Scientist: The target is a PIN domain-containing protein from the Microgenomates group, possibly just one domain of it, and the binder is a nanobody, numbered sequentially along its chain.

The target sequence is: MKVFLLDSDILMDFFKKKSFAERLLAELYKKGKLATSILSVSELCSGWNKEQTKFFVPLLFDLVDIYFIDKKIAQLAGKFRFEFKKKGINLPVIDTLIASTAIQNKLTLVTRNIKDYPMKELKIYKIPEV

The starting nanobody is: EVQLQASGGGLVQAGGSLRLSCAASGRTSGLKTFAWFRQAPGKEREFVTAILWSSGNTSYTDSVKGRFTISRDNAKNTVYLEMNSLKPEDTAVYYCATAKFAFFPSPDAGDLIDYWGQGTQVTVSS

Backbone model:
């Protein structure tokens, strides 16, 4: 069974009740399990006031399984940042940790920001263009 | 398989109140969203309200805010819809619905619902 690691941009659109995001998550739910990174939880909460947080956090935890950062994921992210830095590419820390979470756990990443994820080891779900 | 039994509909005068109930039976584990939809004659089925089973968080369509209240009884696997200050435009068949997916449906996301009840008629006379 596939597990889809949802990036914060996708989840933000879902919580804004964008029709395309609701339909996307429904389609992915039929194909497998929905998940996100603990880092994406932090990013989502940064966009919410206290009232919104109280409303959306329980929905989020009902919607997705949470993946945490462990020692292997941290090391893999460090390796990617080192290797890409040698190519003149400074990968953002958060994106690299999210990618490493997906790779280590054999998850498929769902994001609109494909260009931020150049790692060849990463499976990315192709989202239809809007 | 999940079966939903809705009850409590009827005829009421404008300004009156009704309480609908919906009992879930069968394989009810993993149900995450309970909702009420309604369909007026000649109109498409529309979202009314939903409750998330785990958290108890609720959402309402604008036309019923402040008049309708959804609630749950976890022990009975039952959801309720308290309808107050009823208006003739509330006349519809009310459908109980549930899903294994936790969400508050947009108007065109009813296909995310996994199980539908048979509906109960609510008629509000002027």
């Amino acid at each position: 069974m596939k597990v889809f690691l949802l990036d914060s941009d996708i989840l933000m659109d879902f919580f804004k009740k964008k029709s395309f995001a609701e339909r996307l998550l429904a389609e992915l739910y039929k194909k497998g399990k929905l998940a996100t990174s603990i880092l994406s939880v932090s990013e989502l909460c940064s966009g919410w006031n206290k009232e919104q947080t109280k409303f959306f956090v329980p929905l989020l935890f009902d919607l997705v399984d949470i993946y945490f950062i462990d020692k292997k994921i941290a090391q893999l992210a460090g390796k990617f940042r080192f290797e890409f830095k040698k190519k003149g590419i400074n990968l953002p820390v958060i994106d690299t940790l999210i990618a490493s979470t997906a790779i280590q756990n054999k998850l498929t990443l769902v994001t609109r920001n494909i260009k931020d994820y150049p790692m060849k080891e990463l499976k990315i779900y192709k989202i239809p263009e809007v | 398989e999940v079966q939903l039994q809705a009850s409590g509909g009827g005829l009421v005068q404008a300004g009156g109140s009704l309480r609908l109930s919906c009992a879930a039976s069968g394989r009810t584990s993993g149900l995450k969203t309970f909702a009420w939809f309604r369909q007026a004659p000649g109109k498409e089925r529309e979202f009314v309200t939903a409750i998330l089973w785990s958290s108890g968080n609720t959402s309402y369509t604008d036309s019923v805010k402040g008049r309708f209240t959804i609630s749950r009884d976890n022990a009975k696997n039952t959801v309720y819809l308290e309808m107050n200050s009823l208006k003739p435009e509330d006349t519809a068949v009310y459908y109980c619905a549930t899903a294994k997916f936790a969400f508050f449906p947009s108007p065109d996301a009813g296909d995310l619902i996994d199980y539908w009840g048979q509906g109960t008629q609510v008629t509000v006379s002027s």

Where is the site?

Colleague: It is mostly helical, made of target residues F14, E22, R23, L25, A26, Y29, K54, F55, P58, L59, D62 and L63, plus K17 in a loop. The structures are models, so every effect on binding we discuss is a prediction, not a measurement. The starting nanobody has no well-defined placement on the target.

Scientist: The first candidate has S106->N and D108->S, both in the nanobody's CDR3. How does it fare?

Colleague: The pair is predicted to be harmful. It swaps one small polar side chain for another and removes a negative charge, but the binder's placement stays uncertain, so no contact explains the decline.

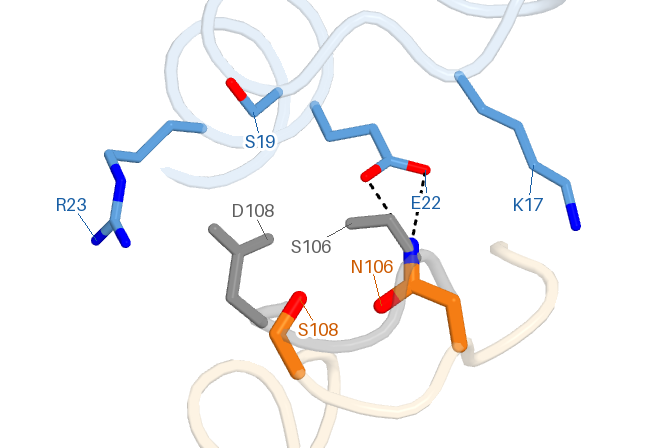
Binder edits S106->N and D108->S with target K17, S19, E22 and R23; old side chains are gray, new ones orange and target residues blue. The close-ups each come from a single predicted structure, whose polar contacts are dashed; some don't hold up in repeat predictions, and the text doesn't count them.

Scientist: What about N57->D in CDR2 with A109->F in CDR3?

Colleague: Predicted affinity decreases. These add a charge and an aromatic ring, but with the pose still unsettled, neither has an identifiable partner.

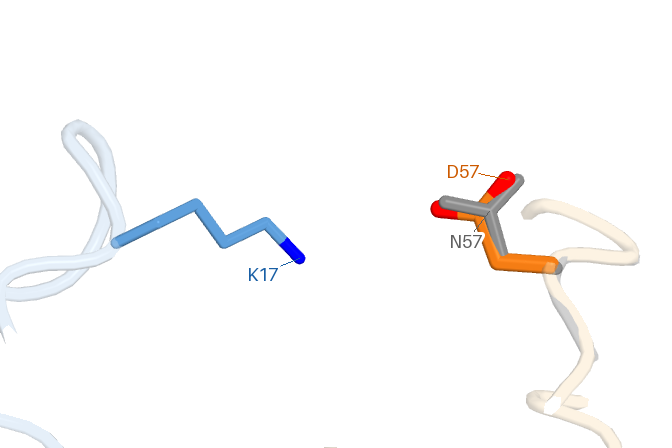
N57->D near target K17, with the old binder laid onto the new pose.

Scientist: And T58->S in CDR2, with A102->S and D111->N in CDR3?

Colleague: They are expected to reduce affinity. All three leave small, neutral, polar side chains, and again no reliable binding geometry emerges to tell us why.

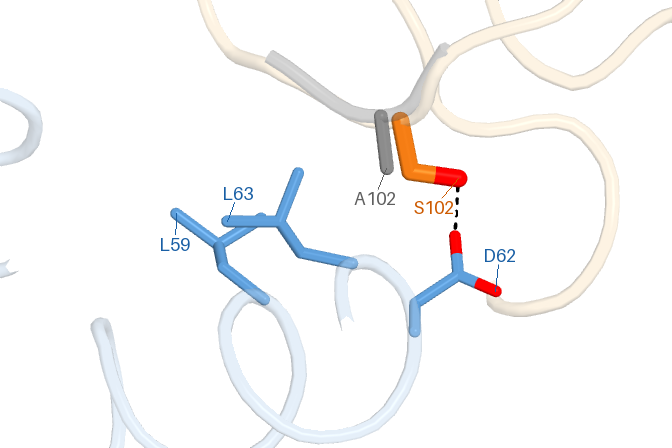
A102->S with target L59, D62 and L63.

Scientist: Suppose we combine S54->K in CDR2 with S106->D and D111->E.

Colleague: That is predicted to be harmful too. Two serines become charged and an acid grows longer, but charges are hard to judge without knowing what they face, and the placement remains unresolved.

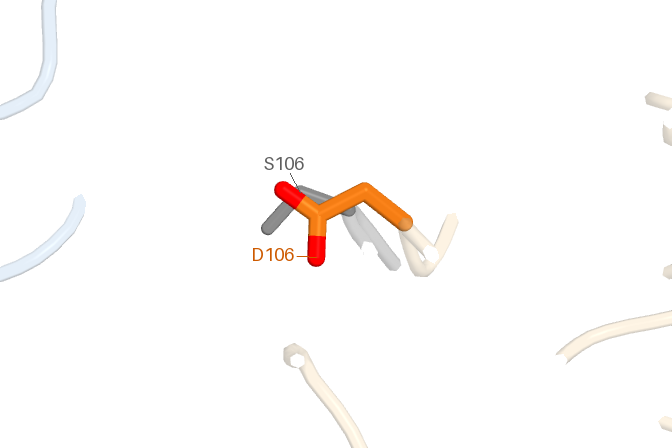
S106->D, with the old binder laid onto the new pose and no target residue close enough to draw.

Scientist: How about S54->T with D108->Y?

Colleague: Predicted affinity falls. The added methyl group and aromatic ring yield no dependable pose, so the cause is unclear. The starting nanobody remains the parent sequence.

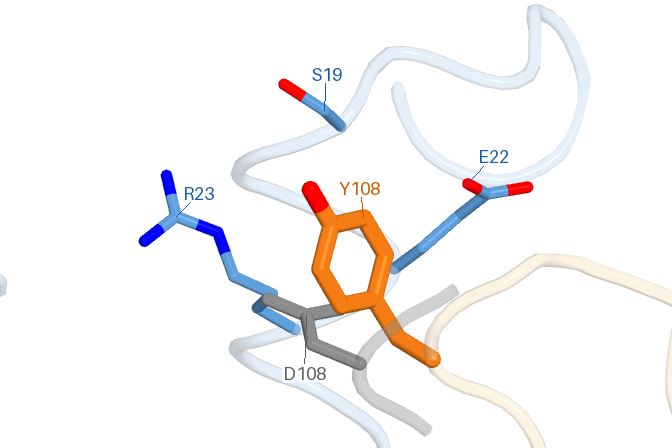
D108->Y with target S19, E22 and R23, the old binder laid onto the new pose.

Scientist: What happens with N57->T and A102->P?

Colleague: These are expected to enhance affinity, and both enter the parent sequence. Where neither position had a definable contact, the binder's T57 now rests against target P58, and its P102 against target Y29 and L63. Threonine's methyl group and proline's ring suit such nonpolar surfaces, and proline may also stiffen CDR3. Since the edits arrive together, neither can claim the gain alone.

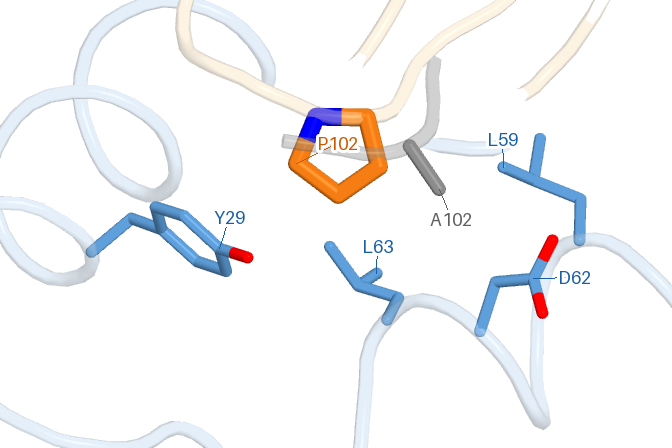
A102->P with target Y29, L59, D62 and L63.

Scientist: Take S55->T in CDR2, with F101->L and S106->L in CDR3.

Colleague: Predicted affinity decreases sharply, and the pose becomes uncertain again. In the parent sequence, S55 hydrogen-bonds to target D62, S106 just grazes target K17 and E22, and F101 lies in a largely hydrophobic patch formed by target F14, L25, A26, Y29 and L63. Leucine is nonpolar but lacks the broad, flat ring, so it may fill that patch less well. The other two edits could also contribute.

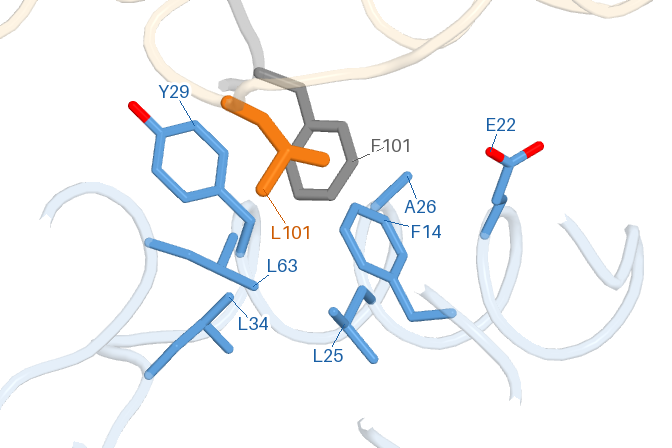
F101->L with target F14, E22, L25, A26, Y29, L34 and L63.

Scientist: And L52->M in CDR2 with P102->R?

Colleague: This candidate is predicted to be very harmful. The binder's L52 sits against target L59 and D62, and P102 against Y29 and L63; after the edits, the binder cannot be placed reliably. A long, charged arginine seems a poor match for the surface proline covers, though the more flexible methionine may share the blame.

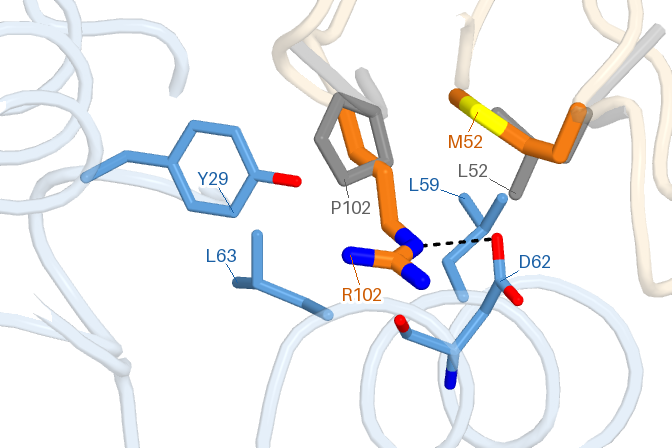
P102->R and L52->M with target Y29, L59, D62 and L63.

Scientist: What does T58->A do alone?

Colleague: It is predicted to be helpful and is carried forward. Threonine and alanine both only brush target F55, so the local contact doesn't explain the gain. Elsewhere, the backbone of binder P105 gains a hydrogen bond to target K17, while S55 loses its bond to D62 and binder L112 loses contact with A26. The smaller side chain may let the loops settle differently.

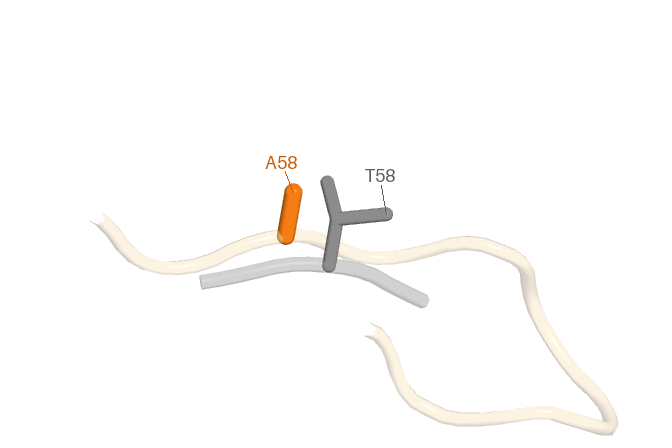
T58->A, with no target residue close enough to draw.

Scientist: How does L52->K with F101->V compare?

Colleague: The pair is predicted to be harmless, with affinity about level, and the parent sequence stays as it is. Binder position 52 trades contact with target L59 for a salt bridge to D62 and a hydrogen bond to its backbone. V101 reaches only A26 of the patch that phenylalanine covers.

The pose shifts as well. Binder S55 bonds to D62 again, F103 meets target E22, and the S106 backbone bonds to E22. Meanwhile P102 leaves D62, and F104 loses target F55 and its backbone bond to K17. The new polar contacts plausibly offset the lost packing, so this doesn't show that valine alone could replace the ring.

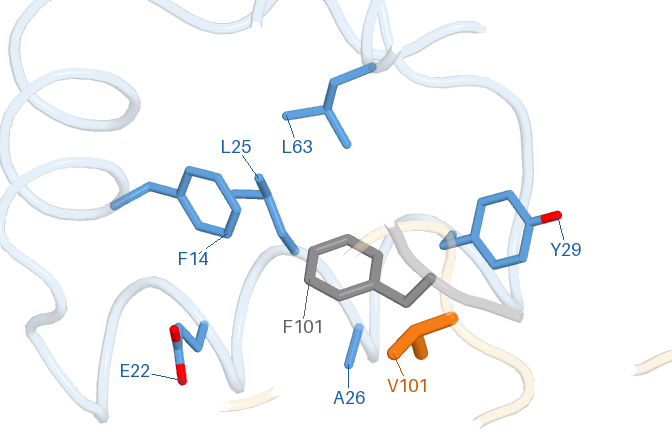
F101->V with target F14, E22, L25, A26, Y29 and L63.

Scientist: What about A109->S, G110->M and D111->Y, all in CDR3?

Colleague: Predicted affinity increases, and all three join the parent sequence. Binder position 109 skims target E22 before and after, and 110 has no lasting target contact either way. At 111, a salt bridge with target R23 gives way to tyrosine lying against that arginine, a pairing that aromatic rings often make. The P105 backbone bond to K17 disappears. These contacts don't clearly account for the gain; replacing a flexible glycine might help by restraining the loop.

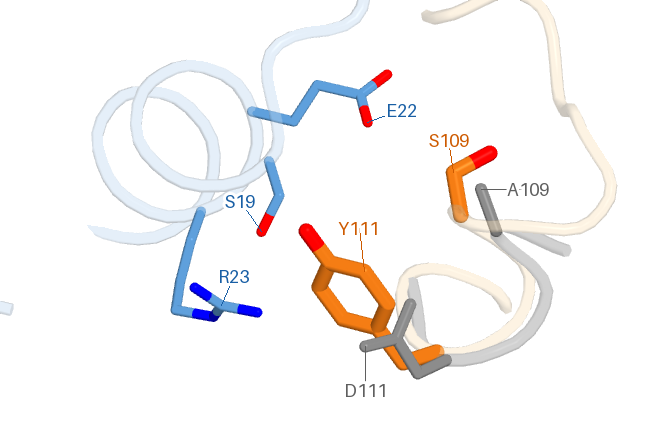
D111->Y and A109->S with target S19, E22 and R23.

Scientist: Consider L52->I, S54->R and F101->S.

Colleague: They are expected to reduce affinity greatly, and no trustworthy pose survives. Beforehand, binder L52 touches target L59, S54 is at the fringe of D62, and F101 fills its hydrophobic patch. Small, polar serine would leave that patch uncovered, which is a likely cause, though not an isolated one. Putting arginine near an acid evidently doesn't rescue this combination.

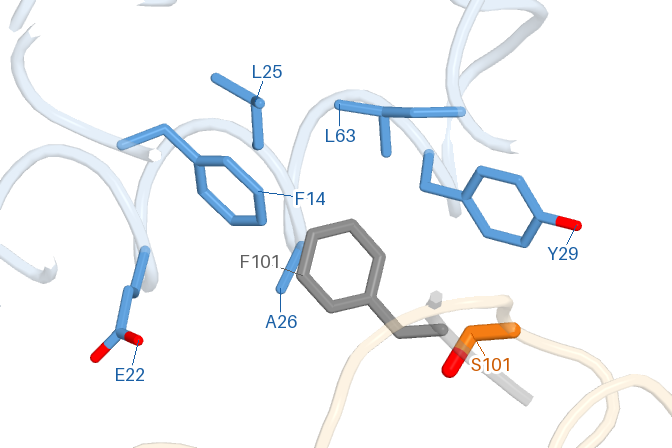
F101->S with target F14, E22, L25, A26, Y29 and L63.

Scientist: And F101->I with F103->T?

Colleague: Predicted affinity drops steeply. I101 keeps target F14, L25 and Y29 but loses A26 and L63. Binder F103 has only glancing contact with F14 and L59, whereas T103 sits against F14 and hydrogen-bonds to K17. Binder K32 gains a salt bridge and a hydrogen bond with D62, and K100 meets Y29, but P102 loses Y29 and F104 loses L59. Here, new polar contacts seem unable to pay for removing two rings and loosening the hydrophobic core.

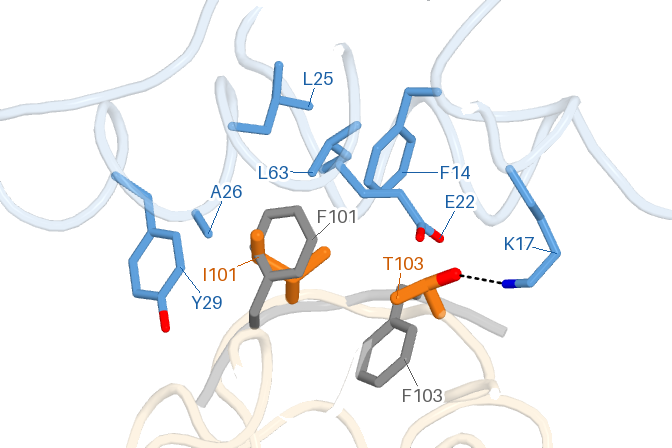
F101->I and F103->T with target F14, K17, E22, L25, A26, Y29 and L63.

Scientist: What about P102->V by itself?

Colleague: It is predicted to be strongly harmful. Valine keeps proline's contacts with target D62 and L63 but loses Y29, and a regained bond from binder S55 to D62 doesn't compensate. This edit isolates the position: a similarly sized nonpolar side chain is not enough. I infer that proline's fit against Y29, its constraint on the backbone, or both, matter.

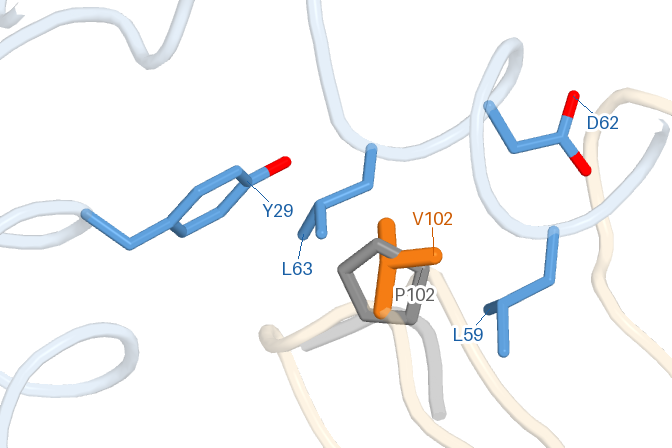
P102->V with target Y29, L59, D62 and L63.

Scientist: How do Y111->D and I113->L, in CDR3, fare?

Colleague: They are expected to enhance affinity, and both are kept. The binder's D111 replaces tyrosine's packing against target R23 with the original salt bridge, and the D108 backbone gains a hydrogen bond to R23 too. Position 113 has no persistent target contact with either side chain, though it could influence loop shape. Both directions of the swap at 111 occur in improved candidates, each time with other edits, so neither residue is shown to be superior.

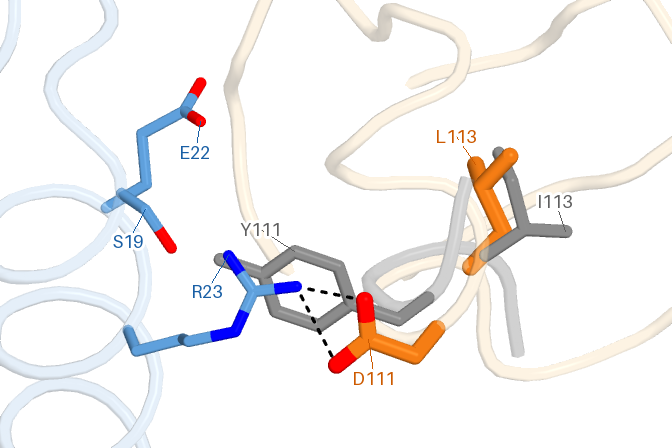
Y111->D and I113->L with target S19, E22 and R23.

Scientist: Which design comes out best overall?

Colleague: That one. It carries N57->T, T58->A, A102->P, A109->S, G110->M and I113->L, with a confidently modelled interface and far better predicted binding than the start.

Its sequence is: EVQLQASGGGLVQAGGSLRLSCAASGRTSGLKTFAWFRQAPGKEREFVTAILWSSGTASYTDSVKGRFTISRDNAKNTVYLEMNSLKPEDTAVYYCATAKFPFFPSPDSMDLLDYWGQGTQVTVSS

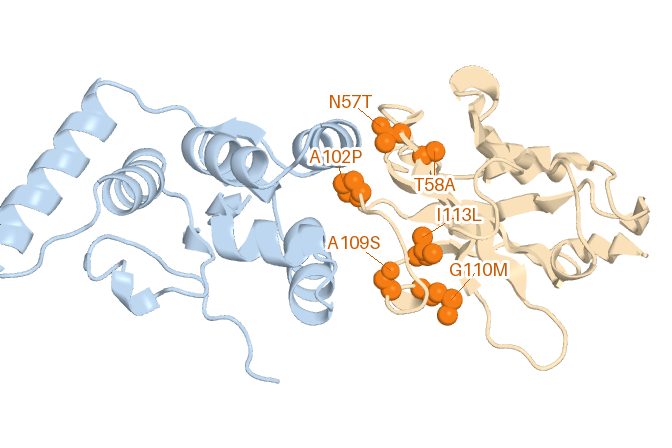
The whole final complex, with the target pale blue, the binder pale orange and side chains that differ from the start as orange spheres.

Scientist: So what does this target want from a binder?

Colleague: The predictions favor a hydrophobic CDR3 core: an aromatic ring at 101 covering target F14, L25, A26, Y29 and L63, and proline at 102 against Y29, D62 and L63. Beside them, binder F103 meets F14, while F104 covers F55 and L59 and bonds to K17 through its backbone.

Around CDR2, the modelled interface uses leucine at 52 against target L59, and small side chains elsewhere: S54 bonds to D62, T57 touches F55 and P58, and S59 touches F55. Alanine is favored over threonine at binder position 58. On the other flank, target R23 takes a salt bridge from D111 and a backbone bond from D108, while binder L112 rests against E22 and A26.

The predictions argue against replacing P102 or shrinking F101. The only candidate that holds level without that ring also has lysine at 52 and a shifted pose. They favor preserving the core's fit, since extra polar contacts do not reliably make up for disturbing it.